User: The target is large ribosomal subunit protein bL12c from Pentapetalae.

Target sequence: MGLNRYGPAVSGLGSGSSSSGPGAASADTKAAEEKTIFDVKLDKFDAAAKIKVIKEIRSFTDLGLKEAKELVEKAPAVVKKGVTKDEANSIIEKLKAIGATAVLE

Starting nanobody: EVQLVESGGGLVQPGRSLTLSCAASGFEYPIDAMGWYRQAPGKQRELVAAILEDIIAFADSVKGRFTISRDNAKNSIYLQMNSLRPEDTALYYCAATDDYDPQQEYWGQGTQVTVSS

Structure prediction before any mutation:
């Protein structure tokens, strides 16, 4: 959060709440402190929306209809791995709009 | 031009049956999934039943009482509603998606079902 009182950016801009390795790994692993790769996990969905969820899963995966059906029936399950935060959030919002709950991991 | 035309609505007594039909036309791509929504006065529209190939889904409130079937040659689906209850009273909308844009849903005008003595 931008602190209005001081001109210099405090290192606490997100760093205090994002407490992952601010000093120890800063030189070695560029992504270790701020996670840049996410998985999307489908948590649950309305029974009526099962087909919508299956179709949505197929829009961002290479799964066939049968494979997507089986994945959705296994929920909670990871449905997409290795995406950016923006991509993951987009997927989560699409799932939420059709009656499903999904989370970042 | 995409059109979905519902029919079969009406006034029926509790415990009776009714069959709704929906005919689809004007799609340039194969129709992917079709289904039924309903909206009662003062309530949110809810998805009741859907069919995609051999996959069928129902809302819990109608499971065991309603069945859905599809006739691909006519681009039509049918909702058989058995053991109707007053709470099934609603405007029933047919909906469809095509292969081109799975997020795009097309809607009919709706057919009224009223379950009352």

Advisor: Every structure and binding outcome discussed here comes from computation, not from measurement.

User: Numbering sequentially along each chain, the binder's D32 in CDR1 rests against target K55 and forms a salt bridge with it. What does D32T do?

Advisor: It is predicted to be deleterious, so the starting design remains the reference. The variant cannot be placed reliably on the target, but the likely cost is the lost charge, since threonine cannot form a salt bridge with lysine.

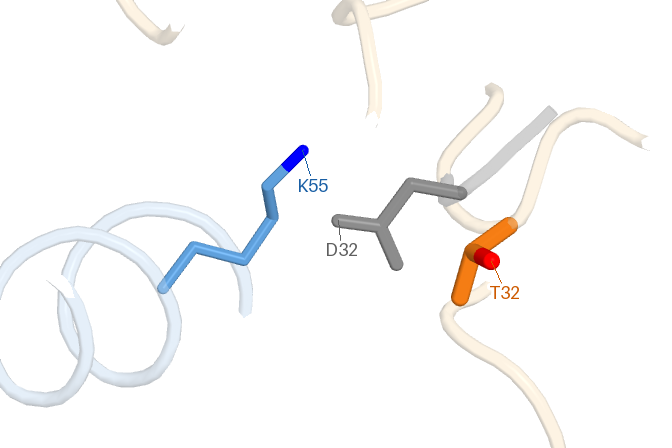
D32T is laid onto the reference pose near target K55, with the old side chain gray, the new one orange and target residues blue. The close-ups each come from a single predicted structure, whose polar contacts are dashed; the description keeps to bonds found in a majority of the models.

User: The binder's I55, in CDR2, nestles among target I51, I54, L65 and K69. How does I55Q fare?

Advisor: The calculation strongly disfavors it and yields no dependable binding arrangement. Those target residues, including the hydrocarbon stem of the lysine, make a greasy patch that probably suits isoleucine much better than a polar amide.

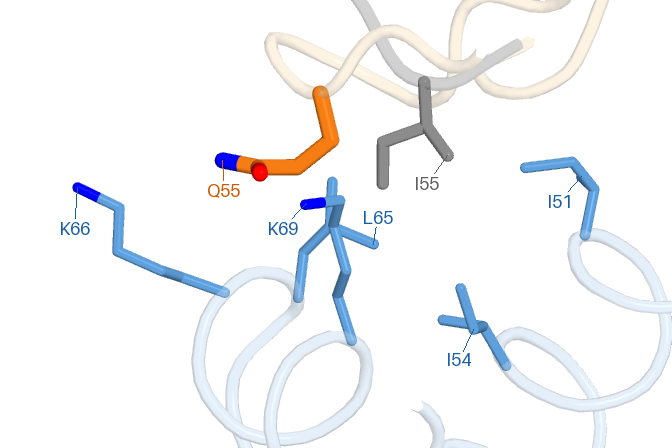
I55Q is shown with target I51, I54, L65, K66 and K69.

User: I51H/I55W changes that same position along with the binder's own I51, a CDR2 residue that only grazes target I51. What happens?

Advisor: The pair is expected to hurt badly, and its contacts are uncertain. Tryptophan may be too bulky for the patch, or histidine may unsettle CDR2, but their effects cannot be separated.

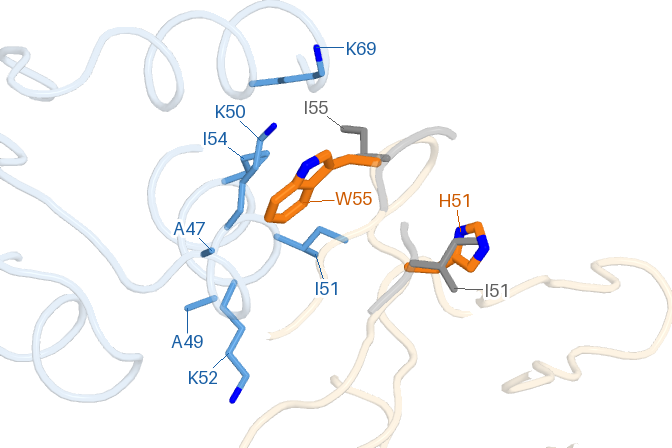
I51H/I55W is laid onto the reference pose beside target A47, A49, K50, I51, K52, I54 and K69.

User: The binder's E53, also in CDR2, lies against target L65. What about E53Y?

Advisor: This design is disfavored by the calculation. An aromatic ring beside leucine is chemically plausible, and without a trustworthy model of the complex, the contacts do not explain the loss.

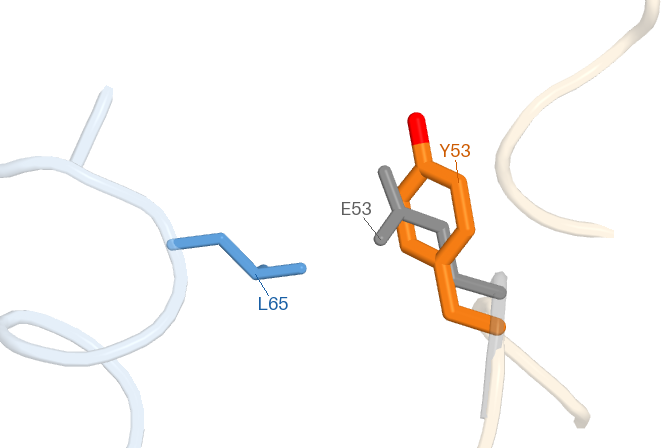
E53Y is shown beside target L65.

User: D32E/F58Y alters the binder's partner for target K55 and also F58, a CDR2 residue that brushes target A47 and A48. How does it compare?

Advisor: It is expected to hurt. Both mutations are conservative, yet the binder's placement becomes uncertain. Either the longer acid or the added hydroxyl could be responsible.

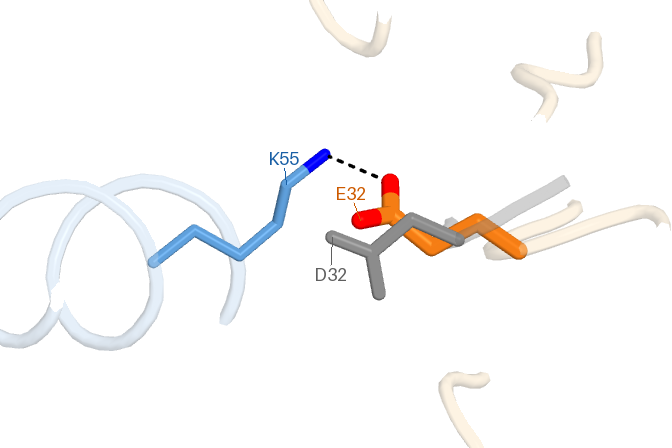
The D32E mutation is shown with target K55.

User: In CDR2, the binder's L52 touches target I51, K55 and L65, while its I55 covers the hydrophobic patch. What comes of L52V/I55V?

Advisor: The prediction is strongly deleterious, with no well-defined complex. Valine is still hydrophobic but has one carbon fewer than either residue, so the pair may no longer fill the space against the target. Neither mutation can be blamed individually.

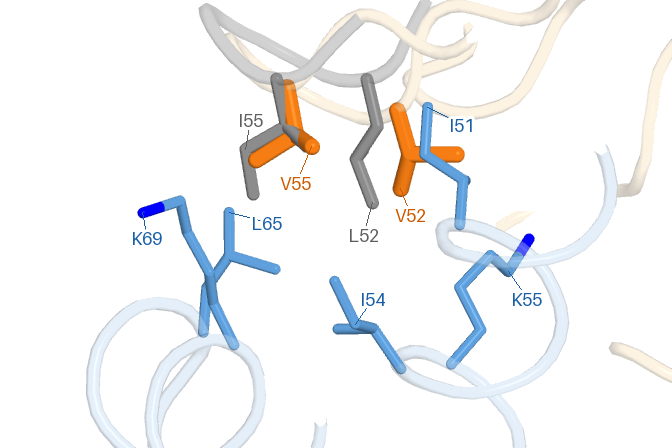
L52V/I55V is laid onto the reference pose with target I51, I54, K55, L65 and K69.

User: And D32Y/A59V? The binder's D32 pairs with target K55, and its A59 in CDR2 has only glancing contact with target A48.

Advisor: That combination is heavily disfavored by the calculation, and no convincing arrangement emerges. Tyrosine puts a large neutral ring where a small acid meets the lysine, which plausibly matters, though the valine may contribute too.

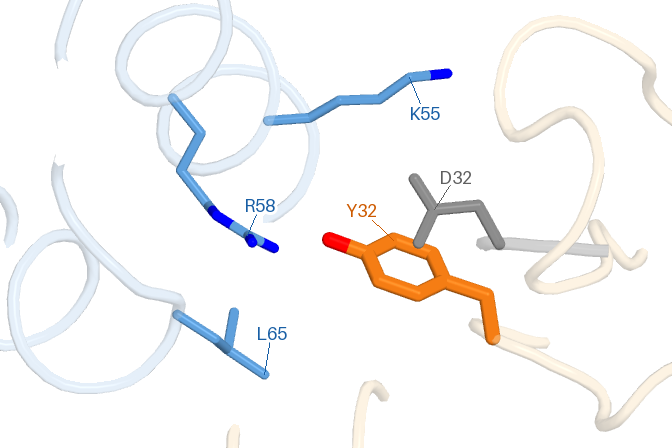
The D32Y mutation is shown with target K55, R58 and L65.

User: Back at the binder's E53, which leans on target L65, what does E53F give?

Advisor: It is expected to hurt a great deal. Its contacts cannot be read with confidence, but both aromatic replacements lose to glutamate. Perhaps this site has little room for a ring, or a negative charge is useful near such a lysine-rich surface.

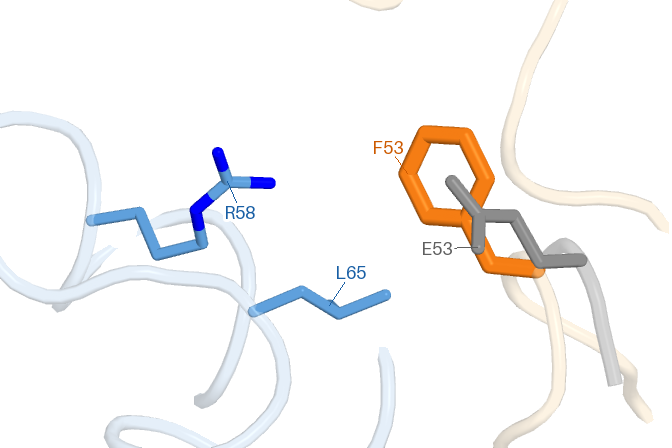
E53F is shown with target R58 and L65.

User: What if F58Y is made alone, at the binder position that skims target A47 and A48?

Advisor: Alone, it is predicted to be deleterious, leaving the binding geometry unresolved. The only addition is a hydroxyl, and the faint target contacts of phenylalanine offer no clear reason why that should matter.

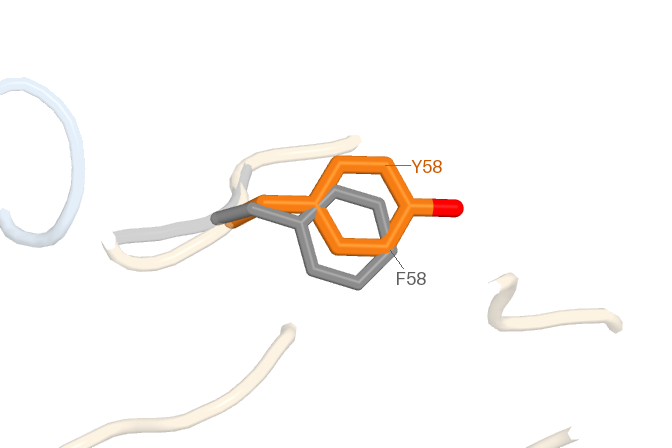
F58Y is shown with no target residue close enough to draw.

User: F58W puts a larger ring at that same lightly touching position. How does it do?

Advisor: The calculation disfavors it as well, again without a reliable placement. One possibility is that phenylalanine fits its surroundings within the nanobody better than a larger ring does.

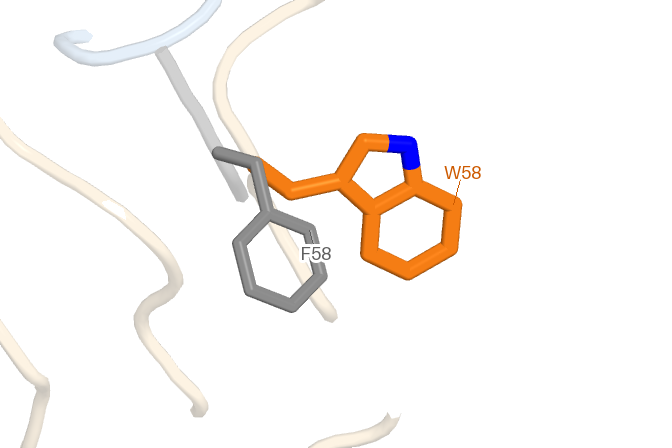
F58W is shown without target residues, as none lies near enough.

User: D32E on its own keeps the charge of the binder's salt bridge to target K55. What is the result?

Advisor: It is expected to hurt, and the new contacts are undetermined. Glutamate is just one methylene longer than aspartate, which suggests that reach and geometry matter here in addition to charge.

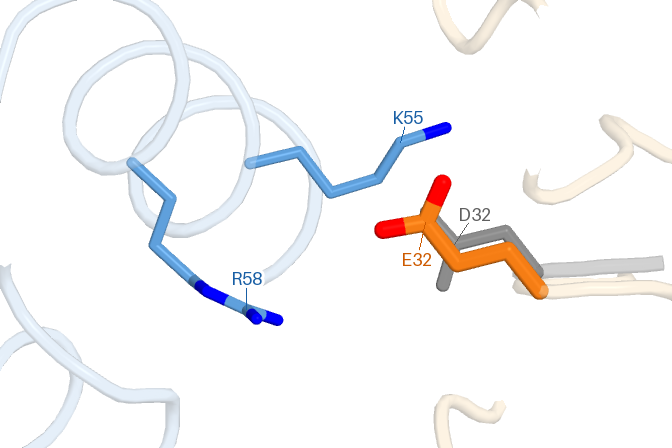
D32E is shown with target K55 and R58.

User: How about F58M, swapping the binder's ring near target A47 and A48 for a flexible chain?

Advisor: Methionine is predicted to be deleterious, with no settled position for the binder. Hydrophobicity alone seems insufficient here, and the particular shape of phenylalanine may count.

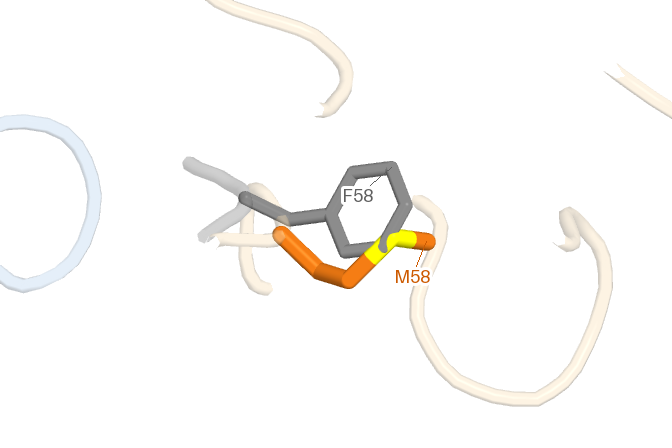
F58M is shown with no target residue within drawing distance.

User: I55W/T97D changes the binder's I55 on the hydrophobic patch and its T97 in CDR3, which hydrogen-bonds to target K55. What is predicted?

Advisor: This design is strongly disfavored, so the start is still the reference. No credible complex is available to inspect. Both designs containing I55W fare very poorly, which casts suspicion on the bulky tryptophan, but this pair cannot reveal what T97D does alone.

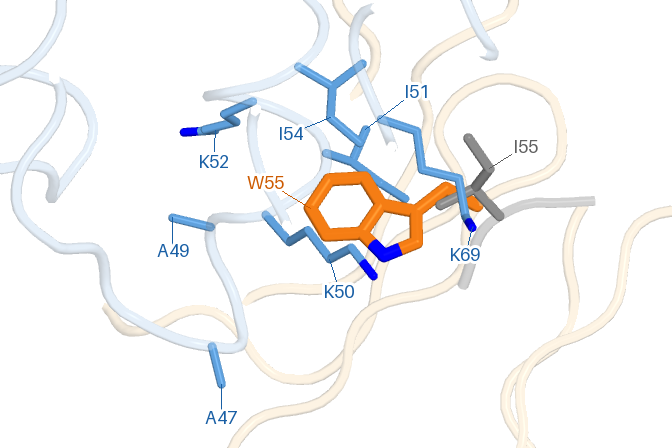
The I55W mutation is laid onto the reference pose with target A47, A49, K50, I51, K52, I54 and K69.

User: The binder's I56 in CDR2 makes only marginal contact with target I51. What does I56R do?

Advisor: It is predicted to be beneficial, and this design becomes the reference. Arginine still only grazes target I51. Elsewhere, the binder's T97 loses its hydrogen bond to target K55 and rests against that lysine instead. These changes do not readily explain the gain.

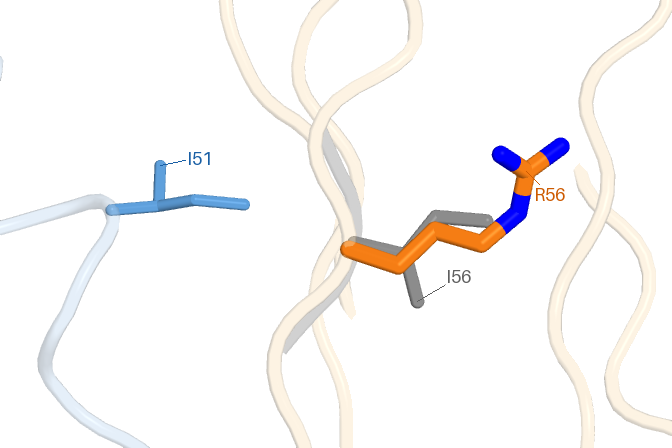
I56R is shown beside target I51.

User: With R56 carried forward, what about I51T/F58R? The binder's I51 scarcely meets target I51, and its F58 skims target A47 and A48.

Advisor: Together they are expected to hurt severely, and the I56R design stays the reference. The binding mode is unclear. Making both hydrophobic residues polar may disturb the packing that supports CDR2, though the share of each is unknown.

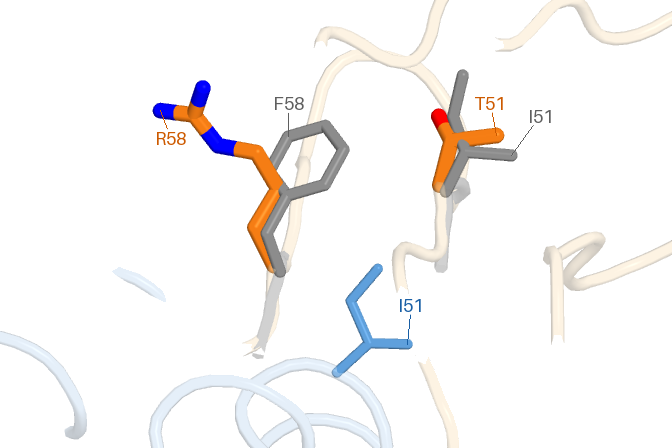
I51T/F58R is shown with target I51.

User: In the reference, the binder's T97 sits against target K55. How does T97D fare by itself?

Advisor: It is favored by the calculation, making I56R/T97D the reference. D97 forms a salt bridge with target K55, so the likely benefit is a charge pair in place of a neutral contact. This also points toward tryptophan as the problem in I55W/T97D, although that design lacks R56.

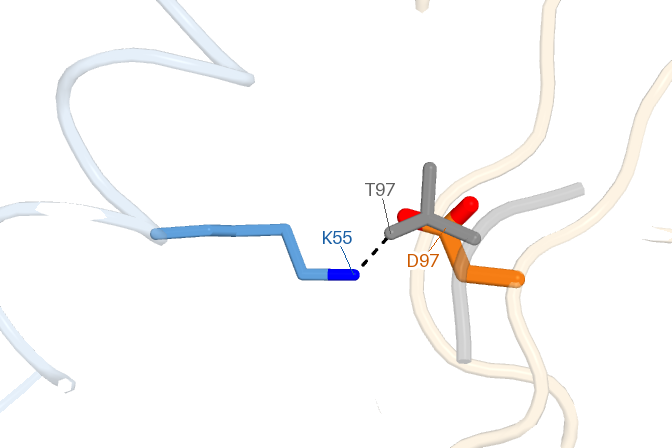
T97D is shown with target K55.

User: E28T/R56I changes the binder's E28 in CDR1, which has no consistent target contact, and restores isoleucine at position 56, where arginine brushes target I51. What follows?

Advisor: The pair is expected to help and is carried into the new reference along with D97. T28 likewise makes no lasting contact, and I56 touches target I51 only lightly, so the contacts leave the gain unexplained. Neither mutation earns separate credit, but arginine at 56 is evidently dispensable in this combination.

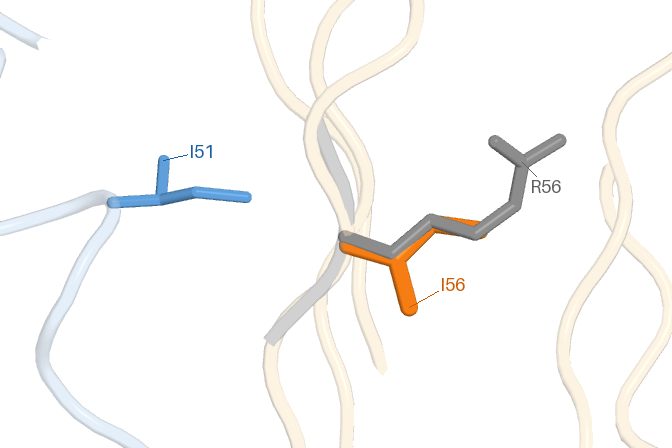
The R56I mutation is shown beside target I51.

User: The binder's E105 in CDR3 forms a salt bridge with target K52. What is the effect of E105M?

Advisor: It is predicted to be highly deleterious and is not kept. Methionine makes only faint contact with target K52, and the salt bridge is gone. Since the two side chains are of similar length, the missing negative charge is the probable cause.

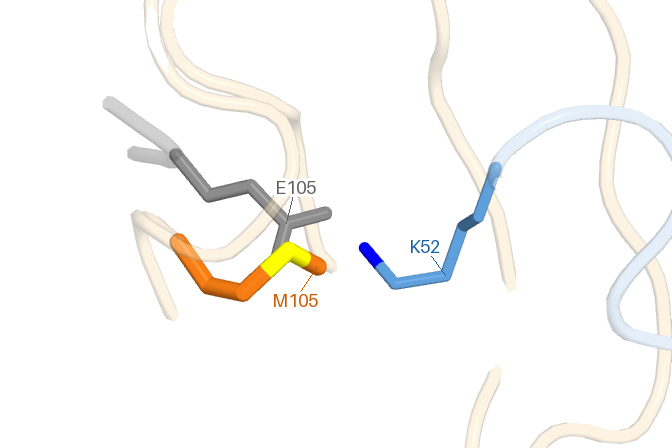
E105M is shown with target K52.

User: In the current reference, the backbone of the binder's F58 hydrogen-bonds to the backbone of target A48. What does F58V do?

Advisor: The calculation disfavors it, so the reference stands. V58 merely brushes target A47 and A48, without the hydrogen bond. A side chain can influence where its backbone lies, and phenylalanine may hold this stretch in a way its replacements do not.

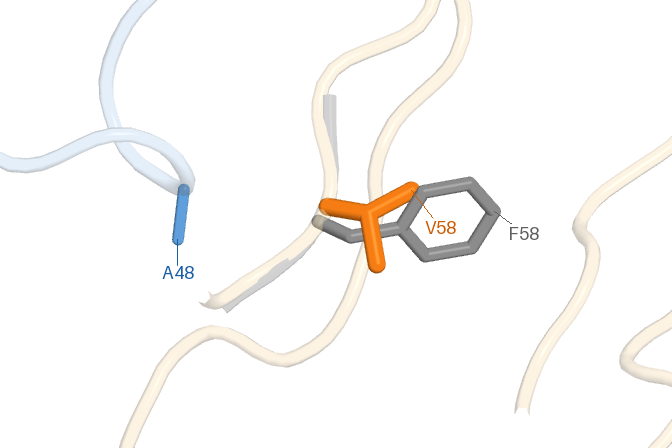
F58V is shown with target A48.

User: Which design comes out best overall?

Advisor: It is the starting nanobody with E28T/T97D. The calculation favors it strongly over the start, although confidence in its modelled interface is only moderate.

Final sequence: EVQLVESGGGLVQPGRSLTLSCAASGFTYPIDAMGWYRQAPGKQRELVAAILEDIIAFADSVKGRFTISRDNAKNSIYLQMNSLRPEDTALYYCAADDDYDPQQEYWGQGTQVTVSS

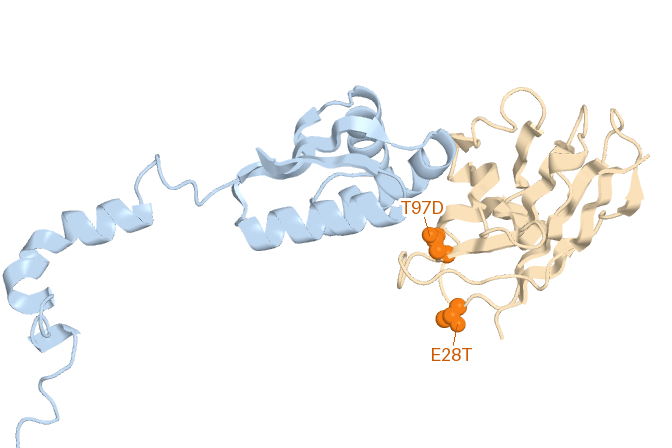
The whole final complex is shown with the target pale blue, the binder pale orange and the side chains changed by E28T/T97D as orange spheres.

User: What does this target want from a binder?

Advisor: The predictions favor acids facing the lysines of its helical surface. The binder's D32 and D97 pair with target K55, and its E105 pairs with target K52. At position 32, aspartate is preferred even over glutamate.

They also favor aliphatic side chains of the right size on the neighboring hydrophobic patch. The binder's L52 and I55 together cover target I51, I54 and L65, while its A57 meets target I51 and its E53 lies against target L65. From the framework, Y37 hydrogen-bonds to target K52 and L47 rests on target A48 and K52, though these two and A57 are never varied. Phenylalanine is preferred at binder position 58, whose backbone bonds to target A48. Away from the interface, T28 is supported only in combination with R56I.

The changes expected to hurt are removing the binder's acid at 32 or 105, placing an aromatic ring at 53, putting a polar amide at 55, shortening 52 and 55 together, and replacing F58. Tryptophan at 55 is also suspect, although it appears only alongside other mutations.